Substitutions in a minibinder designed against GTP cyclohydrolase 1

Target sequence: MEIINNGSGLKNDSGYTKIDSWNDEKIVKMAELYREVLQLIGEDARREGLKDTPERVAKAIQFLTQGYNHDPHEILRNATFREDYRQMVIVKDIEVFSLCEHHMLPFFGKAHVAYIPDKYITGLSKLARVTEAYARRLQVQERLTNQIRDCIQETLKPLGVAVVIEAQHMCMQIRGVQKQHSVTTTSAFTGCFLDHLQTREEFIHLIGQNLH

Starting binder: MKEFRSDDPALRRQYRRAQRLLNRQDLEGNYKAFFGLEPGALLYIDANPDAADPAALIFRGEVYRVRRR

Computed backbone of the complex, before any changes:
Amino acid sequence: MEIINNGSGLKNDSGYTKIDSWNDEKIVKMAELYREVLQLIGEDARREGLKDTPERVAKAIQFLTQGYNHDPHEILRNATFREDYRQMVIVKDIEVFSLCEHHMLPFFGKAHVAYIPDKYITGLSKLARVTEAYARRLQVQERLTNQIRDCIQETLKPLGVAVVIEAQHMCMQIRGVQKQHSVTTTSAFTGCFLDHLQTREEFIHLIGQNLH
Amino acid sequence: MKEFRSDDPALRRQYRRAQRLLNRQDLEGNYKAFFGLEPGALLYIDANPDAADPAALIFRGEVYRVRRR
Repeated sequence: MEIINNGSGLKNDSGYTKIDSWNDEKIVKMAELYREVLQLIGEDARREGLKDTPERVAKAIQFLTQGYNHDPHEILRNATFREDYRQMVIVKDIEVFSLCEHHMLPFFGKAHVAYIPDKYITGLSKLARVTEAYARRLQVQERLTNQIRDCIQETLKPLGVAVVIEAQHMCMQIRGVQKQHSVTTTSAFTGCFLDHLQTREEFIHLIGQNLH
Repeated sequence: MKEFRSDDPALRRQYRRAQRLLNRQDLEGNYKAFFGLEPGALLYIDANPDAADPAALIFRGEVYRVRRR
């Protein structure tokens, strides 16, 4: 087995910053590796319930890590336009499903993202897609939170950015380290969200609002 | 939720601003969003593709349905 170095580096072979895409050949190779995992844990990989499991796991991993195939800065840049709009924009309840890099077990919850534009705005869906692009990777919740904040700050150069993630971590629960239903909250702020309590309080208030 | 009626100039102004913002959006996903308009005015968006009423203007304590043009 060869270890693949084509993560999020600075260049691919051409450089290792290249985000690899999955294909049928990678799925076949990954499925074979998972067949071996089944054998090593002491299972019969040919039994009816497990014969297709390696392929299903390979496809699931492709889906859960597909964020490596996207450049989040480009997602925002390609949808950015100049606008004289300086009110808060909030995208809340963005579903987050990610893999903790420590054990490759899930953490999941919601992300709430806001910014106050200076000169540039982007589409609402692009903020959600940036969040998903970072979440569909091997992650640590704190890093995920900071990456979203930094991507928005660097690309849109707003007056401020706010990101809050609320998530449950299965690696803690199923290993018996943490009580079930524990929620870990991380936050990251820039600019006016750091400097002005009222702005931060308005954000917190609005992410708690539901309309029917 | 009320249907928009155009008799009130202030309401019409906020409705048009809300509609312009909504028209620019590709609504994909299961998120919700707010755009601040003016103090006391918000555009709410439900991005669920199956939402029957994807947008509402909240203005002066009332909630108005916002439709794409």

All structures and binding effects below are computed predictions, and none of the binders was made or assayed.

1. The first mutant had glutamate in place of binder Tyr31, a loop residue that lay against target Val91, Ile94, Leu124, Ser125 and Ala128. It was predicted to weaken binding relative to the starting design, which remained the reference. Glutamate reached only Val91 and Ala128 and lacked tyrosine's hydrogen bond to the Ser125 backbone, losses that apparently went uncompensated.

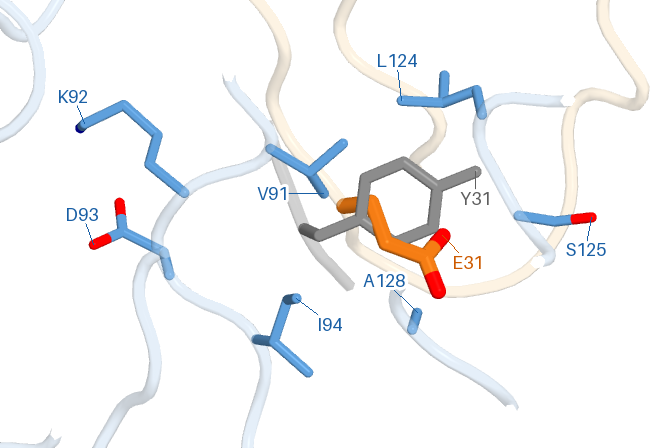
Glutamate (orange) in place of binder Tyr31 (gray), with target residues including Val91 and Leu124 in blue. Here and below, any dashes link polar atoms that lie close in one sampled model; the text goes by what most predictions agree on, which may be fewer bonds.

2. Phenylalanine in place of binder Gln25 and Tyr44 was combined with tyrosine in place of Phe34 and histidine in place of Phe35. Gln25 and Phe35 had touched target Leu124, Tyr44 target Leu211, and Phe34 target Ile90, Lys92, Leu206 and Gln209. Predicted binding was essentially unchanged, and the reference stood. Phe25 met target Gly123 and Leu124, perhaps offsetting the reduced packing of Tyr34 and His35.

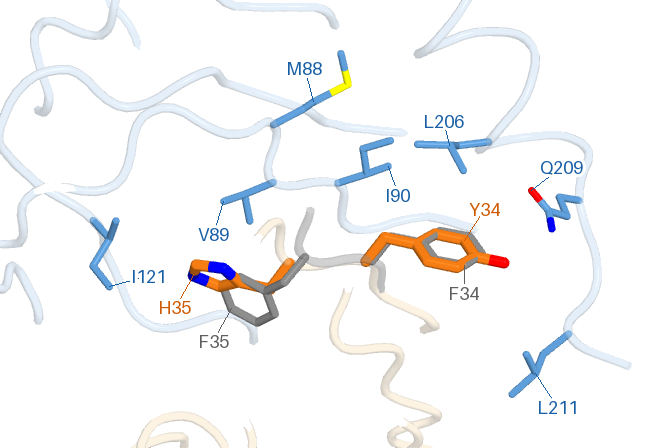
Tyrosine and histidine in place of binder Phe34 and Phe35, near target Val89, Ile90 and Leu206.

3. This mutant carried glutamine in place of binder Lys32, leucine in place of Gly36, and isoleucine in place of Phe35 and Tyr44. Lys32 had formed a salt bridge with target Asp93, and Gly36 had hydrogen-bonded to target Tyr85 and Met88. A large predicted loss followed. Both isoleucines kept their predecessors' partners, but the salt bridge disappeared and Leu36 pressed against target Met88 and Leu206; either change could have contributed.

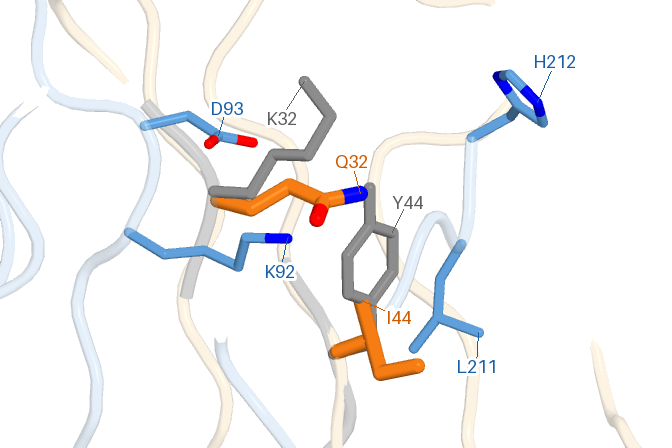
Glutamine and isoleucine in place of binder Lys32 and Tyr44, near target Asp93 and Leu211.

4. Tyrosine in place of binder Phe34, whose backbone paired with target Ile90, was examined alone. No appreciable change in affinity was expected. The pairing survived, as did contact with target Lys92 and Leu206, suggesting that either ring sufficed.

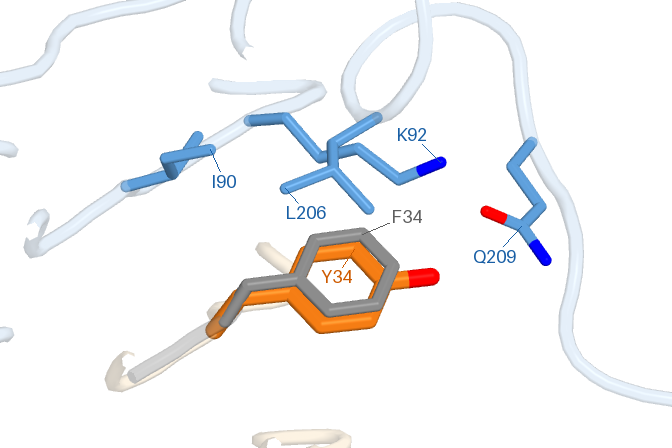
Tyrosine in place of binder Phe34, beside target Ile90, Lys92 and Leu206.

5. Tyrosine in place of binder Phe35 altered a strand residue facing target Tyr85, Val89 and Leu124. Predicted binding stayed about level, so the starting design was still the reference. Tyrosine kept those neighbours, and its hydroxyl found no hydrogen-bonding partner on the target.

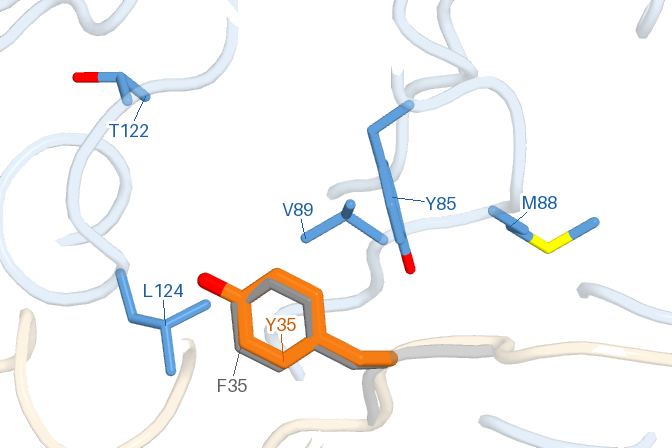
Tyrosine in place of binder Phe35, among target Tyr85, Val89 and Leu124.

6. The binder received glutamate in place of Tyr31, methionine in place of Phe35, tyrosine in place of Leu42 and lysine in place of Ala56. The first two had shared target Leu124, while Leu42 had only grazed target Leu206 and Ala56 had no stable partner. The combination was predicted to strengthen binding and became the reference. Tyr42 hydrogen-bonded to target Glu202 and rested on Leu206, and Lys56 bonded to the backbone of target His212. These longer polar side chains may have outweighed the diminished packing at positions 31 and 35, although neither was isolated.

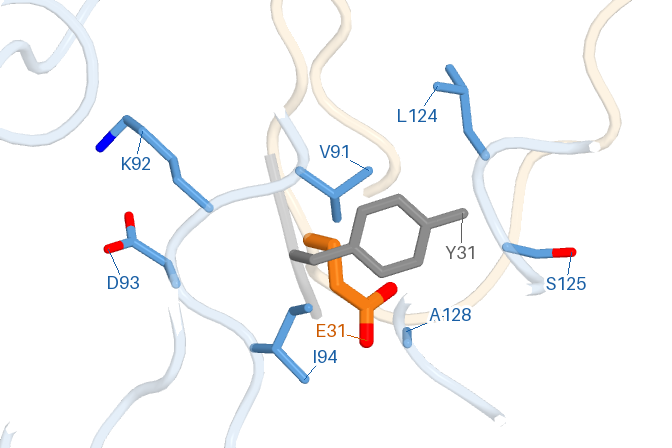
Glutamate in place of binder Tyr31, near target Val91 and Ile94.

7. Aspartate in place of binder Arg5 reversed a charge in a loop with no lasting target contact. The result was a predicted gain, and this mutant became the reference. Asp5 was equally detached; binder Asp26 settled against target Ser125, but the contacts offered no clear explanation.

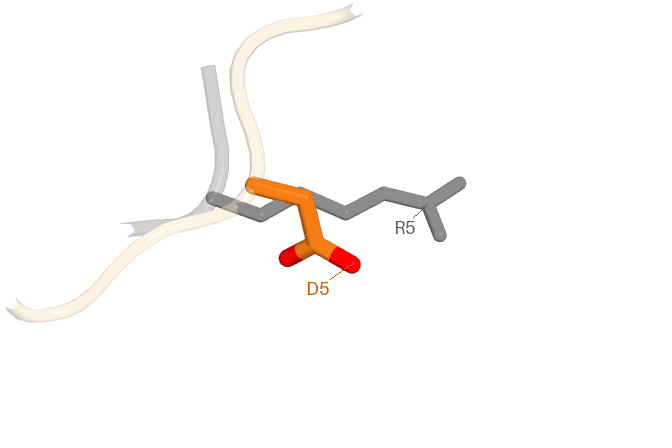
Aspartate in place of binder Arg5, with no target residue close enough to draw.

8. Asparagine in place of binder Ala47 changed another loop residue lacking a steady target partner. It was expected to enhance affinity and was carried into the reference. Asn47 formed no stable contact either, so any effect was presumably indirect; elsewhere, binder Glu28 came to touch target Ser125.

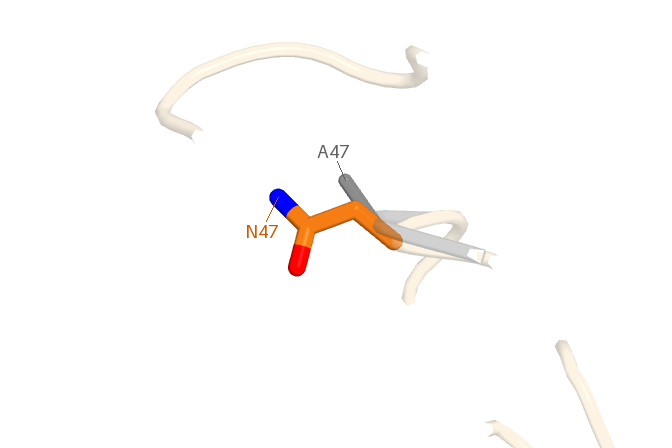
Asparagine in place of binder Ala47, with no target residue nearby.

9. Serine in place of binder Glu38 shortened a strand residue that brushed target Gln87. The predicted effect was negligible, and the reference was kept. Serine's contact was just as faint, suggesting that this side chain mattered little.

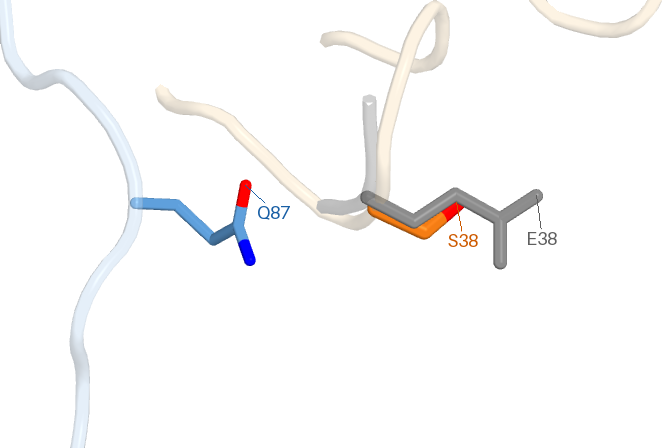
Serine in place of binder Glu38, near target Gln87.

10. Histidine in place of binder Met35 accompanied three reversions: leucine in place of Tyr42, and alanine in place of Asn47 and Lys56. Met35 had touched target Leu124, Tyr42 had bonded to target Glu202, and Lys56 to the target backbone at Leu211 and His212. Together they were predicted to weaken binding greatly. His35 met target Tyr85 and Val89 instead, and the hydrogen bonds from positions 42 and 56 vanished. That probably mattered, though the earlier benefit of Asn47 was also withdrawn.

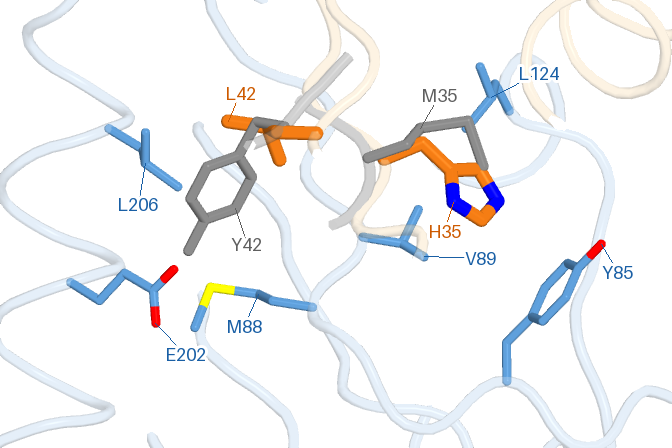
Histidine and leucine in place of binder Met35 and Tyr42, near target Leu124 and Glu202.

11. Tyrosine in place of binder Asp26 replaced a loop residue that hydrogen-bonded to target Leu124 and Ser125 and formed a salt bridge with Lys126. This was expected to reduce affinity. Tyr26 merely skimmed Ser125. A small carboxylate seemed better suited to the backbone amides at the start of this target helix than a bulky, neutral ring.

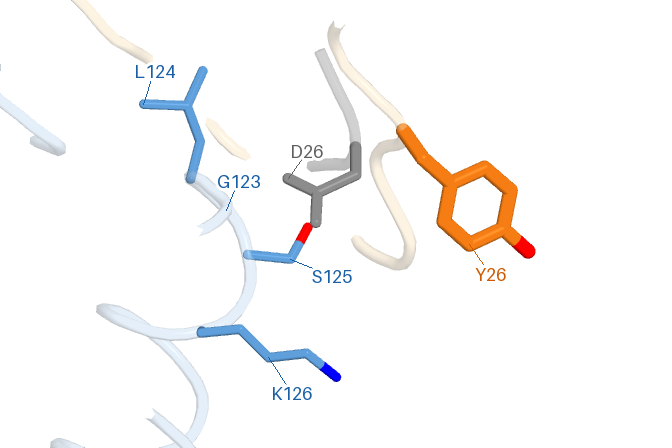
Tyrosine in place of binder Asp26, beside target Leu124, Ser125 and Lys126.

12. Methionine in place of binder Gly36 added a side chain where the backbone bonded to target Tyr85 and Met88. The predicted loss was large. Those bonds persisted and methionine touched target Gln87, Met88 and Glu202, but binder Asp26 lost its bonds to the target backbone. The added bulk may have disturbed the fit further along the interface.

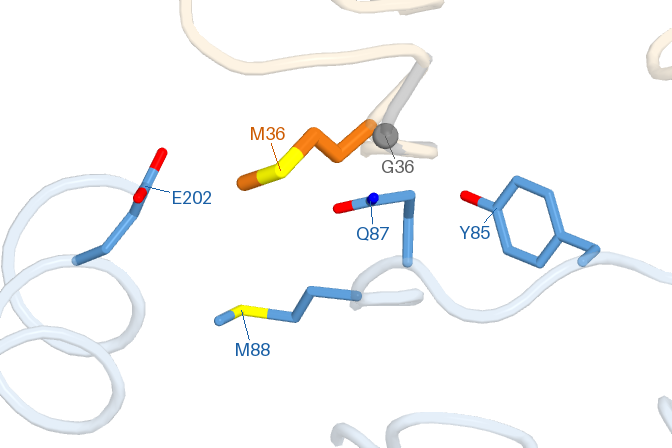
Methionine in place of binder Gly36, among target Tyr85, Gln87, Met88 and Glu202.

13. This binder had tyrosine in place of Glu31, valine in place of Gly36, leucine in place of Tyr42 and arginine in place of Ala51. The old residues had met target Val91 and Ile94, Tyr85 and Met88, Glu202 and Leu206, and no steady partner, respectively. Binding was predicted to weaken. Tyr31 regained its bond to target Ser125, while Arg51 scarcely reached target His212. Losing the Glu202 bond and again filling position 36 probably outweighed these additions.

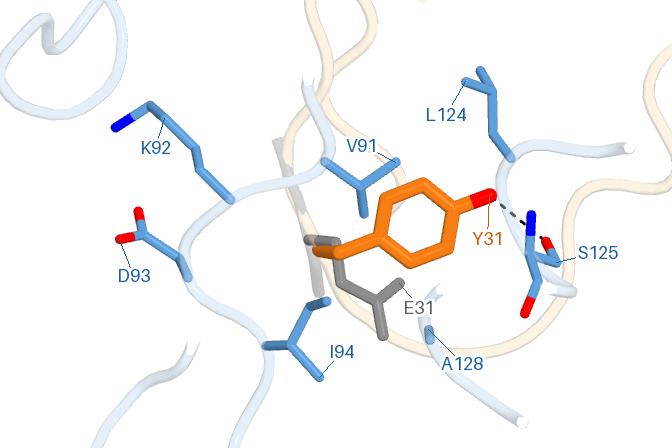
Tyrosine in place of binder Glu31, near target Val91, Leu124, Ser125 and Ala128.

14. Lysine in place of binder Leu37 charged a strand position only loosely touching target Gln87. It was expected to reduce affinity sharply. The binder shifted on the target, Lys37 paired with the backbone of target Gly15, and binder Tyr42 no longer lay against target Glu202. Leucine may have supported the binder's own structure, since its target contact was too slight to explain the result.

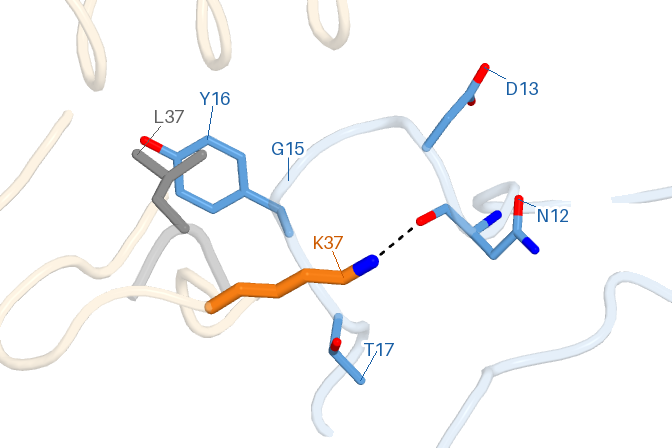
Lysine in place of binder Leu37, near target Gly15, with the old binder overlaid on the new pose.

15. Aspartate in place of binder Leu21 and Glu28 was joined by leucine in place of Asp26 and arginine in place of Lys56. Leu21 had grazed target Tyr85, Asp26 and Glu28 had formed salt bridges with target Lys126 and Arg129, and Lys56 had bonded to target Leu211 and His212. A large predicted loss resulted. Arg56 preserved its bonds and Asp21 had no steady contact. Leu26 was uncharged and Asp28 apparently too short, making the two broken salt bridges likely contributors.

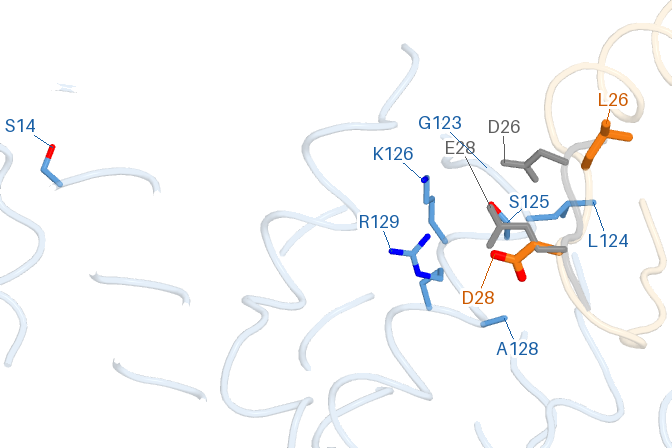
Leucine and aspartate in place of binder Asp26 and Glu28, near target Ser125, Lys126 and Arg129.

16. Aspartate in place of binder Gly36 put a short acidic group beside target Tyr85 and Met88. This was predicted to weaken binding. Asp36 approached the like-charged target Glu202, which lost its hydrogen bond with binder Tyr42. Repulsion plausibly contributed, but neutral side chains had also fared poorly here, pointing to limited room.

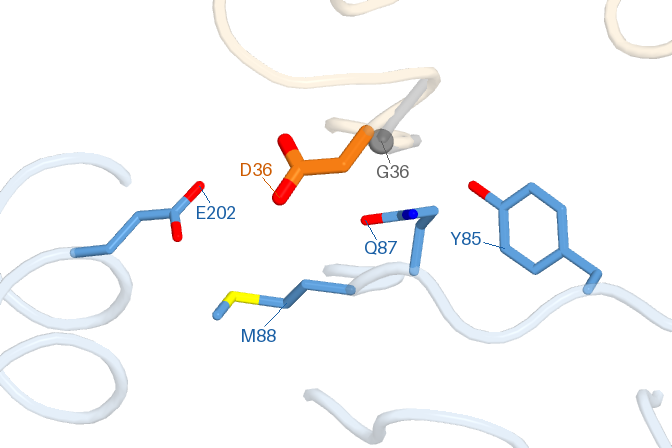
Aspartate in place of binder Gly36, near target Gln87 and Glu202.

Mutant 8 was the best design overall, with a confidently modelled interface and a large predicted gain over the start. It carried Asp5, Glu31, Met35, Tyr42, Asn47 and Lys56.

Final binder: MKEFDSDDPALRRQYRRAQRLLNRQDLEGNEKAFMGLEPGAYLYIDNNPDAADPAKLIFRGEVYRVRRR

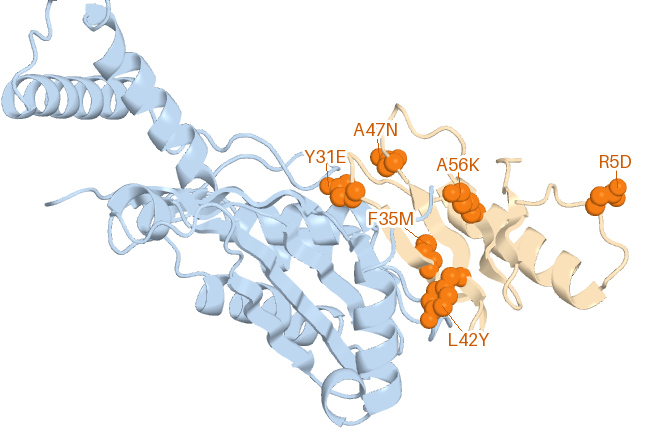
The final complex, with the target pale blue, the binder pale orange and substituted side chains as orange spheres.

The predictions favored a binder strand whose backbone at positions 32, 34 and 36 paired with target Lys92, Ile90 and Met88. Along it, the best design had lysine at 32 for target Asp93, an aromatic ring at 34, methionine at 35 against target Leu124, and glycine at 36. They also favored acidic binder residues, Asp26 and Glu28, facing target Lys126 and Arg129. At the other edge, binder Tyr42 and Lys56, selected only in combination, reached target Glu202 and the backbone near His212, while binder Tyr44 and Ile58 covered target Leu211. Binder Asp5 and Asn47 were preferred for reasons the contacts left unclear. The predictions disfavored every side chain tried at binder position 36, lysine at 37, loss of the carboxylate at 26, and glutamate at 31 without accompanying substitutions.